Student: The target is bacterial guanine deaminase.

Target sequence: MNTPDDATHRERMAALLKFTSTSLATDYPSPFGASIYDLQSGEFVAQAYDTVIERCDPTDHAEMNAVRLATRKLRRLSLAGHILYSTCEPCPMCMSACIWAELDVVVFGASTLEDANRYWPQASDLTPEELAGRMRRSPKCVVVPHVERSGCQALFARCDQARRDRRLELPPHR

Starting minibinder sequence: SQRARNEARLKILKAELNALQARLEDLDDQPDNGGEVKAAIAKTEAQQQVVIDEMIAILEAMQ

Predicted structure:
């Protein structure tokens, strides 16, 4: 298991935060972003942010969008040998998709209940670690929590302020 | 005002970003017999990054 070092995780999360912040410029500000890299080469594969409201699809979470983009770009069903970064702890839907896609590592910044739920009601408290532990996949998907957590938390507050300033529709539960 | 000009520019940049994303998705579906599709993907991704960088710069200036 070749997990990148902490400095690499921080660098990639910082880049993801900058990308995700471009949503503040849109009619659909969202603090949820995800990116995927090849573990061995370190090459960037894909990034996306949440498009649930924009595309009217309750499954269009950032992680789902990133997985869909990555499999199409690589022309493969499997993302074995890849790592996903998320600004926020993946929900059970997204973590299940990561496991189905055979991602080896999932890294996240903000926590579901402590950080996100205040701004964006969360449907579940089932953690990625608990979910991975219950799956029959071997080896298990590795979960790395709380990388660049304060930057990810701040993005929630910025998006909430932008939503309030523009009187934008509340998103559905995540 | 400068804020209004910045917001208008950001909307243009977002539309451009969406168009580049649609282009990438179209390229991902094409057969690549000689590496031309791979090269076009890389060029389009580079164009996306330029747009993203400009959006970030404008957003930082508006803070």
């Amino acid at each position: 298991m070749n997990t990148p070092d902490d400095a690499t995780h921080r660098e990639r999360m910082a880049a993801l935060l900058k990308f995700t912040s471009t949503s503040l410029a849109t009619d659909y500000p969202s603090p949820f972003g995800a990116s995927i890299y090849d573990l061995q080469s370190g090459e960037f594969v894909a990034q996306a942010y949440d498009t649930v409201i924009e595309r009217c699809d309750p499954t269009d979470h950032a992680e789902m969008n990133a997985v869909r983009l990555a499999t199409r770009k690589l022309r493969r069903l499997s993302l074995a040998g890849h790592i996903l970064y998320s600004t926020c702890e993946p929900c059970p839907m997204c973590m299940s998709a990561c496991i189905w896609a055979e991602l080896d590592v999932v890294v996240f910044g903000a926590s579901t209940l402590e950080d996100a739920n205040r701004y964006w009601p969360q449907a579940s408290d089932l953690t990625p670690e608990e979910l991975a532990g219950r799956m029959r996949r071997s080896p298990k998907c590795v979960v790395v929590p709380h990388v660049e957590r304060s930057g990810c938390q701040a993005l929630f507050a910025r998006c909430d302020q932008a939503r309030r300033d523009r009187r934008l529709e509340l998103p559905p539960h995540r | 005002s400068q804020r209004a000009r910045n917001e208008a520019r950001l909307k243009i940049l977002k539309a451009e970003l969406n168009a580049l994303q649609a282009r990438l998705e179209d390229l991902d579906d094409q057969p690549d017999n000689g590496g031309e599709v791979k090269a076009a993907i890389a060029k389009t991704e580079a164009q996306q990054q330029v747009v993203i960088d400009e959006m970030i710069a404008i957003l930082e200036a508006m803070q």

All the structures and outcomes we discuss are computed predictions, and none has been checked by experiment.

The first candidate changes the binder's first helix with D28I. How does it fare?

Tutor: Predicted binding is improved. D28 lies against target R72 and K73 and makes a backbone hydrogen bond to R75. Isoleucine keeps all this and also reaches target L69, although binder E25 loses its L69 contact and binder L27 its backbone bond to R75. A nonpolar side chain probably suits the leucine and the long carbon stems of the basic residues. This candidate becomes the reference, the design on which later changes are made and judged.

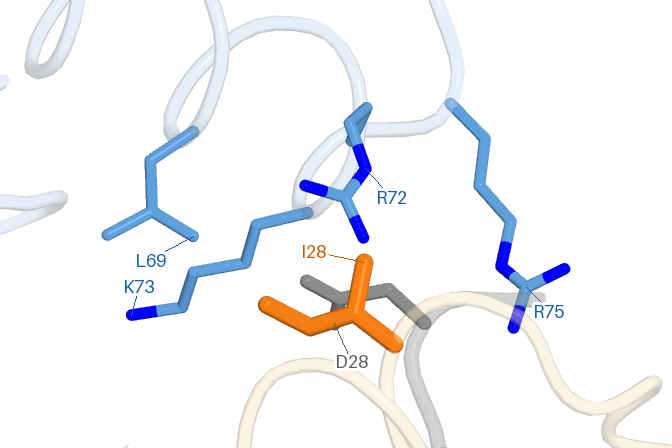
D28I beside target L69, R72, K73 and R75, with the old side chain gray, the new one orange and target residues blue. Only one of the repeated predictions is pictured each time, with dashes for its possible hydrogen bonds; the text goes by what most predictions agree on, which may be fewer bonds.

Student: What about D29E, P31D and E45R together?

Tutor: They are predicted to be severely damaging. In the reference, D29 forms a salt bridge with target R72, E45 forms one with target K73, and loop residue P31 grazes target R75. The altered binder cannot be placed reliably on the target. Arginine near K73 may cause repulsion, but the blame cannot be assigned to one change.

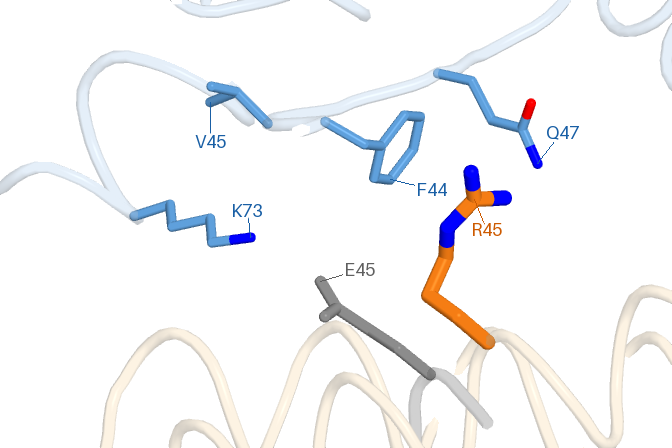
E45R with target F44, V45, Q47 and K73.

Student: And L10M, I28Q and M55L?

Tutor: This is expected to be a much weaker binder. Positions 10 and 55 still touch target A25 and T22, respectively. Glutamine at 28 keeps its contacts with the basic residues but loses target L69, and binder K14 loses its hydrogen bond to target Y49. The added polarity at 28 is a plausible contributor.

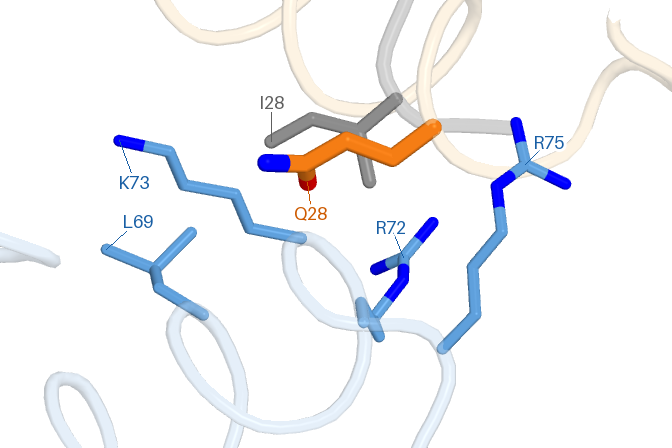
I28Q with target L69, R72, K73 and R75.

Student: Suppose L10M comes with Q49F and E60Q instead?

Tutor: Predicted binding is essentially unchanged. M10 touches target T22 as well as A25, F49 trades a faint contact with target Q47 for packing against F44, and Q60 gives up a marginal contact with target K18. Elsewhere, binder K11 and K14 gain salt bridges to target D27 and E54, while K14 loses its hydrogen bond. New contacts do not necessarily add up to a benefit, and the reference stays.

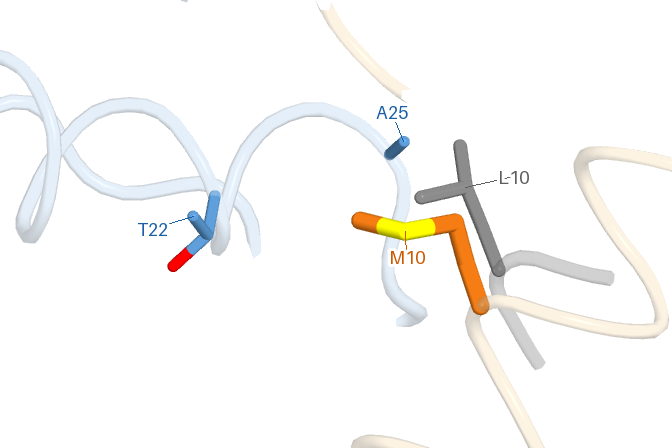
L10M near target T22 and A25.

Student: What does I56V do in the second helix?

Tutor: The modelled interface improves. Valine rests against target K18, just as isoleucine does, while binder E45 gains contact with target F44 and binder I52 with target T22. Trimming the side chain by one carbon may let the helix settle more snugly. I56V joins D28I in the reference.

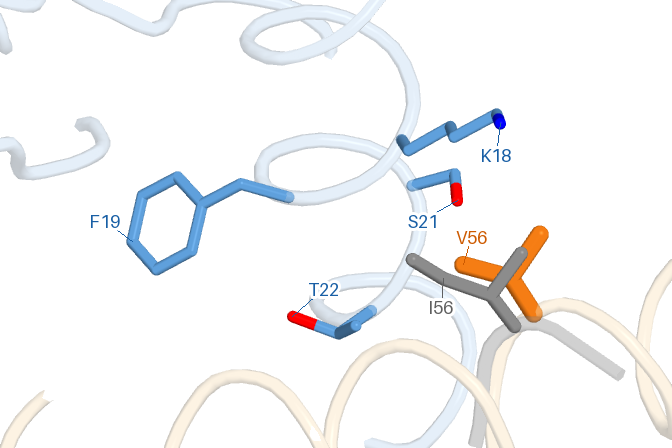
I56V among target K18, F19, S21 and T22.

Student: And E60D, farther along that helix?

Tutor: It is predicted to be harmless, with no gain either, so it is not kept. Both acidic side chains only brush target R158, which suggests that their length matters little.

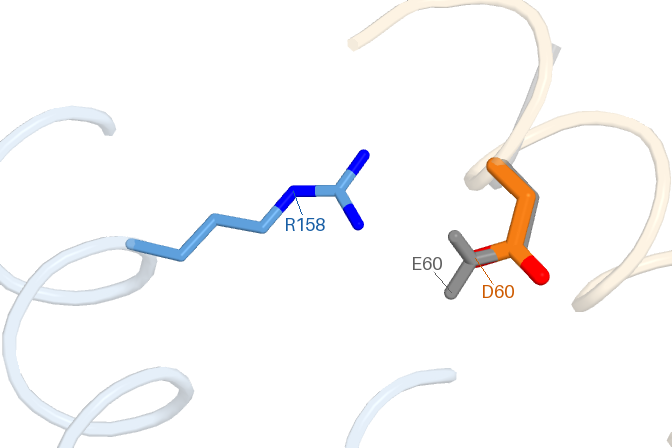
E60D beside target R158.

Student: How about E25W in the first helix?

Tutor: Predicted binding is reduced. Tryptophan lies against target L69 and R72, but the glutamate's salt bridge to R72 is gone, and binder E45 loses target F44. The extra nonpolar surface apparently fails to repay the loss of the charge pair.

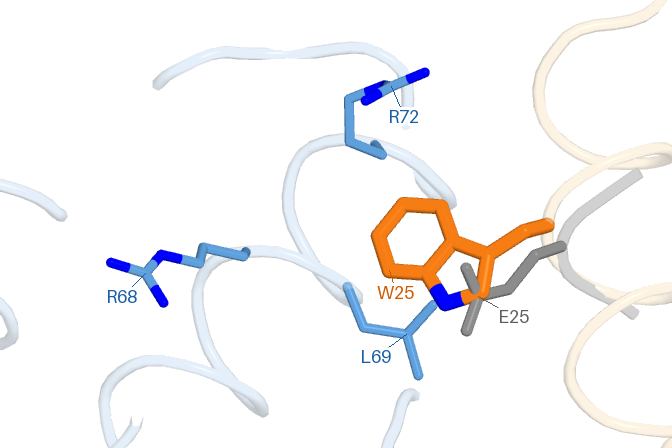
E25W with target R68, L69 and R72.

Student: The next candidate combines L10K, I28M and Q30R. What happens?

Tutor: The set is predicted to be tolerated, without displacing the reference. K10 still touches target A25, and R30 retains the backbone hydrogen bond to target R75, a bond that needs no particular side chain. M28 loses target L69 but remains against R72 and K73. Its nonpolar character may suffice, or new contacts elsewhere, such as binder L17 against target T22, may compensate.

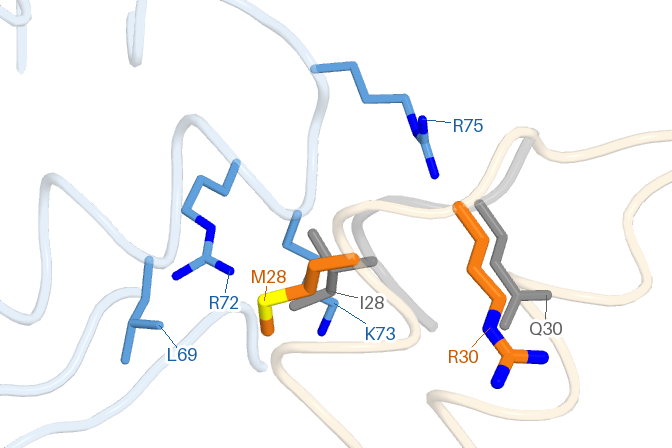
I28M and Q30R with target L69, R72, K73 and R75.

Student: What does I28Q do by itself?

Tutor: It is predicted to be harmful. Glutamine keeps target K73 and the backbone bond to R75 but no longer rests on L69 or R72, and binder I52 loses target T22. Since glutamine is close to methionine in size, and aspartate also trails isoleucine, polarity looks like the problem here.

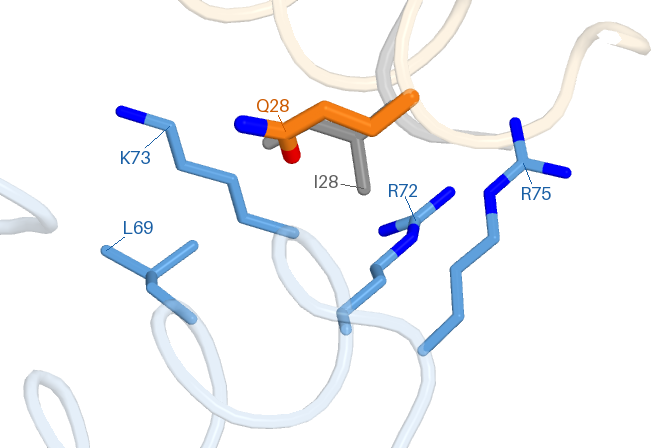
I28Q beside target L69, R72, K73 and R75.

Student: And L59Y, near the end of the second helix?

Tutor: The modelled interface deteriorates. L59 sits against target L24 and makes a backbone hydrogen bond to R158. Tyrosine keeps L24 and bonds to the backbone of target A25, but the R158 bond disappears, as does binder L10's contact with A25. The larger ring may shift this end of the helix.

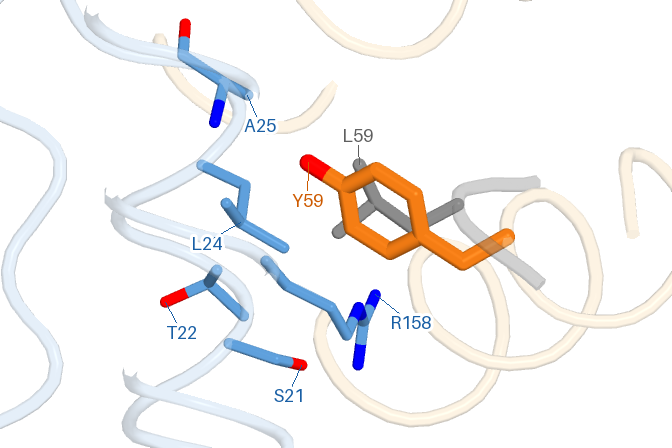
L59Y among target S21, T22, L24, A25 and R158.

Student: What comes of I28V, Q30H and E60D?

Tutor: Predicted binding stays about level, and the reference stands. Valine preserves isoleucine's contacts with target L69, R72, K73 and R75, H30 keeps the backbone bond to R75, and D60 still only grazes target R158. This fits a preference for nonpolar residues at 28 and some freedom at 30.

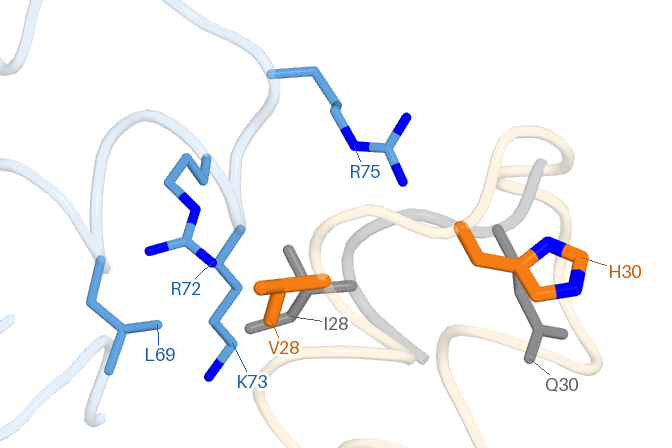
I28V and Q30H with target L69, R72, K73 and R75.

Student: How does I52Y fare, in the middle of the second helix?

Tutor: Predicted binding is greatly reduced. Isoleucine fits against target F19 and T22, whereas tyrosine retains only F19. Binder E45 also loses target F44, and binder L59 its bond to target R158. Losses on both sides of position 52 suggest that the bulky ring disturbs how the whole helix sits.

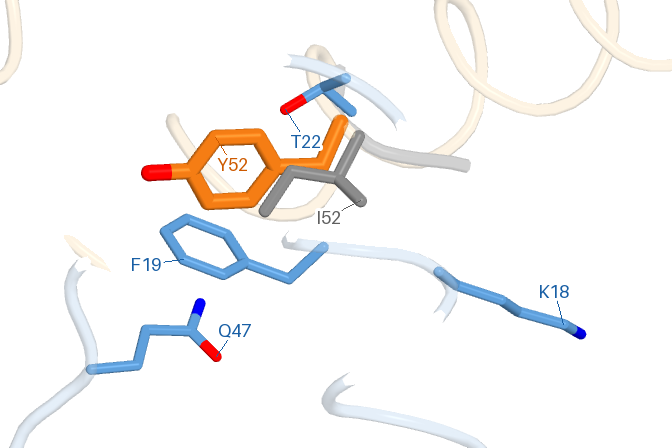
I52Y with target K18, F19, T22 and Q47.

Student: What about E45N?

Tutor: That is expected to give a weaker binder. Glutamate lies against target F44 and forms a salt bridge with K73, while the shorter, neutral asparagine hardly reaches either. Both length and negative charge probably count here.

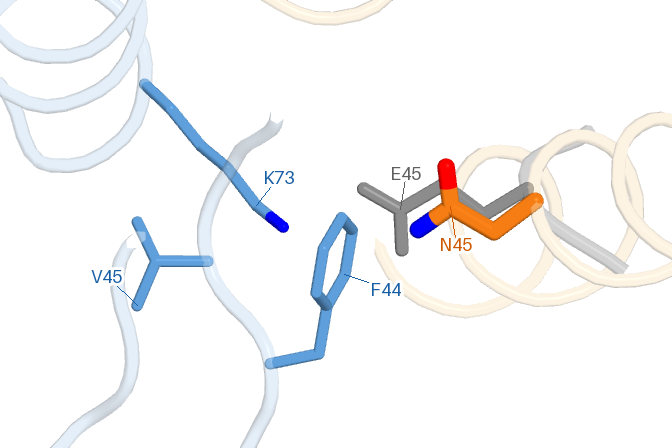
E45N near target F44, V45 and K73.

Student: And K14L, N18Q and E60D together?

Tutor: The combination is predicted to be advantageous. In the first helix, L14 gives up lysine's hydrogen bond to target Y49, keeps T26 and adds A25, which binder L10 no longer touches. Neither residue at binder position 18 makes a lasting contact, and D60 remains at the edge of target R158. Leucine's packing is the likeliest explanation, since E60D alone is neutral, but K14L is not separated from N18Q. All three changes enter the reference.

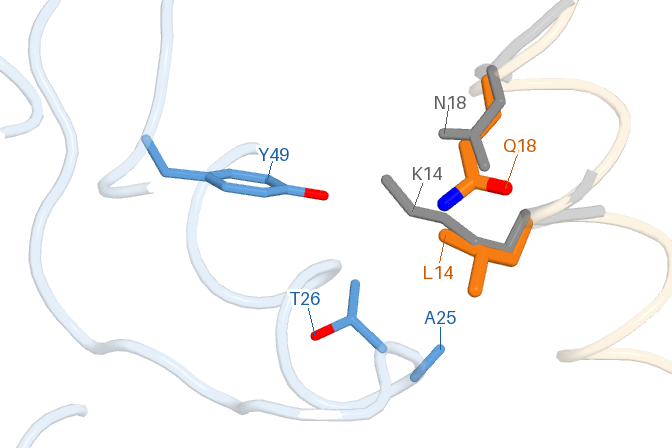
K14L and N18Q with target A25, T26 and Y49.

Student: What does D32Y do in the loop between the helices?

Tutor: It leaves predicted binding about the same and is not carried forward. Aspartate and tyrosine each only skim target R75, so the ring seems to find little to rest on.

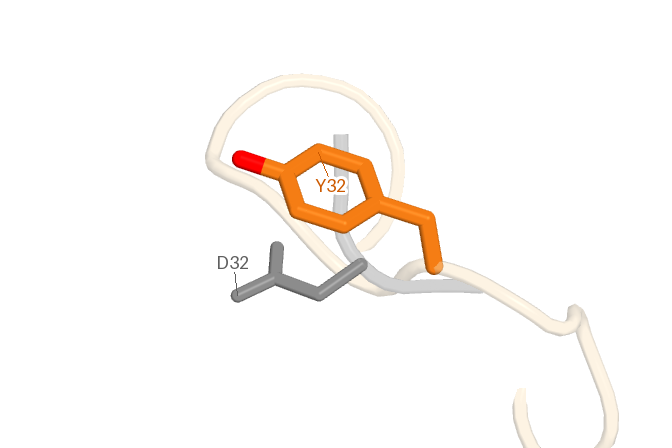
D32Y, with no target residue near enough to be drawn.

Student: How about L59W?

Tutor: It is predicted to be damaging. Tryptophan spreads across target S21, T22, L24 and A25, but the backbone bond to target R158 is lost, along with binder Q63's packing against that arginine. As with tyrosine, a larger side chain appears to cost the binder its hold on R158.

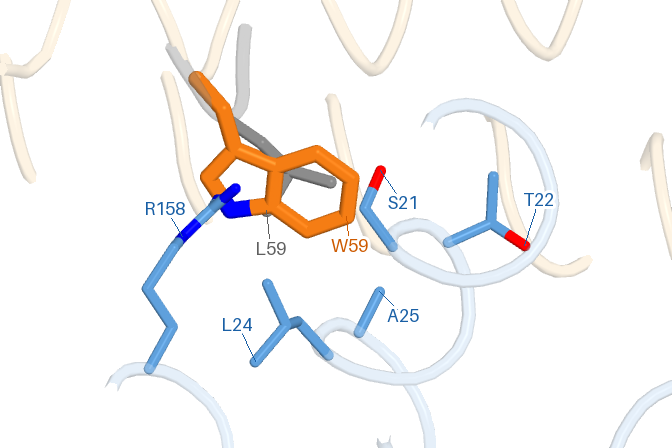
L59W among target S21, T22, L24, A25 and R158.

Student: What happens with L14I, L59V and Q63H?

Tutor: The modelled interface deteriorates sharply. I14 keeps target A25 and T26. V59, however, loses target L24 and the bond to R158, which it now scarcely reaches, and H63 no longer rests on R158 either. The contacts point to trouble at the binder's C-terminal end, though the three effects cannot be separated.

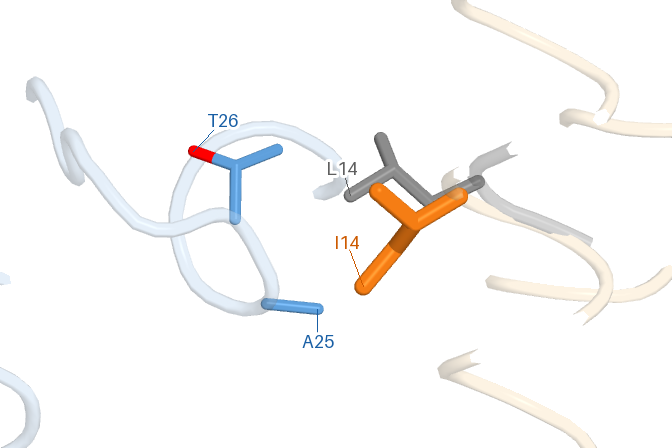
L14I beside target A25 and T26.

Student: And Q30K, P31V and L59Q?

Tutor: This candidate is expected to be a weaker binder. In the loop, K30 keeps the backbone bond to target R75, and V31 grazes it as proline does. Q59 bonds to the backbone of target S21 but loses both L24 and R158. That exchange is the probable cost, in line with the other replacements of L59.

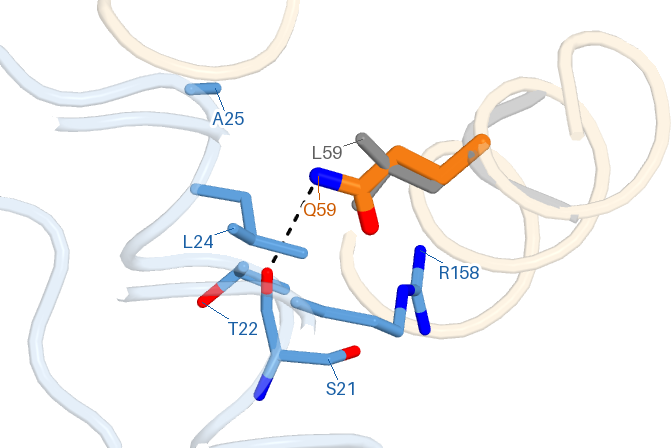
L59Q with target S21, T22, L24, A25 and R158.

Student: What about E16Q in the first helix?

Tutor: Predicted binding is effectively unchanged. Neither side chain has a persistent contact with the target, so removing the charge seems to matter little. The reference stays as it is.

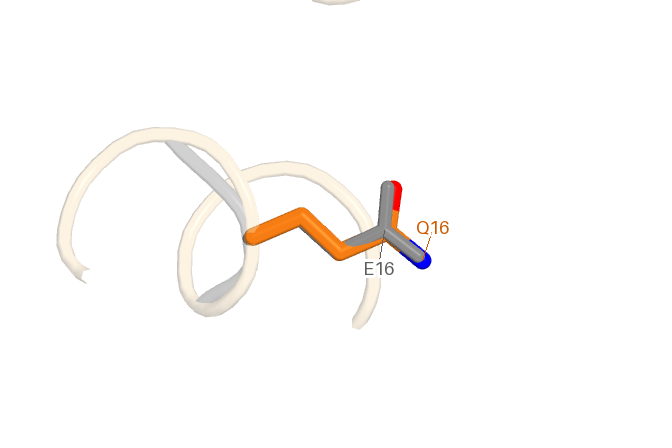
E16Q, with no target residue close enough to show.

Student: Which design is best overall?

Tutor: It is the reference carrying K14L, N18Q, D28I, I56V and E60D. It is expected to be a much stronger binder than the starting design, and its interface is predicted with confidence.

Its sequence is: SQRARNEARLKILLAELQALQARLEDLIDQPDNGGEVKAAIAKTEAQQQVVIDEMVAILDAMQ

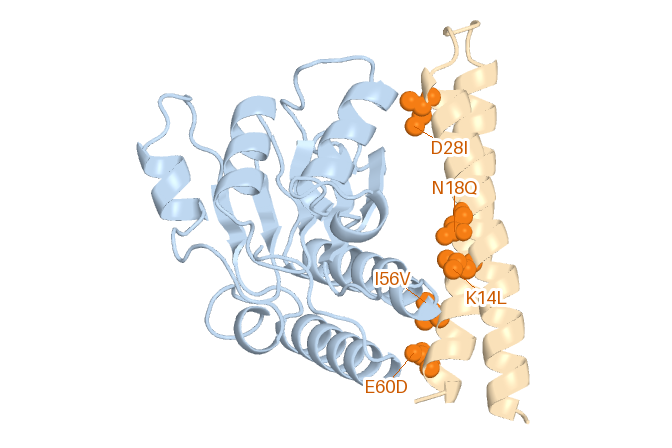
The whole final complex, with the target pale blue, the binder pale orange and side chains that differ from the start shown as orange spheres.

Student: So what does this target want from a binder?

Tutor: Around target L69, R72 and K73, the predictions favor a nonpolar residue flanked by acidic ones. Isoleucine serves at binder position 28, with valine or methionine tolerated in combinations. Binder E25 and D29 pair with target R72, and binder E45 with target K73, although D29 is never changed alone. The binder's backbone at 28 and 30 holds target R75.

Along the target stretch from K18 to T26, they favor nonpolar side chains of modest size. Binder L14 meets target A25 and T26, I52 meets F19 and T22, M55 meets T22, and V56 meets K18. Binder L59 meets target L24 and, together with binder Q63, engages target R158. Binder positions 16, 30, 32 and 60 accept the substitutions seen here.

The predictions argue against a polar residue at 28, removing the negative charge at 25 or 45, and large aromatic rings at 25, 52 or 59. At 59, candidates with a smaller or a polar residue also fall behind, so leucine is the favored choice.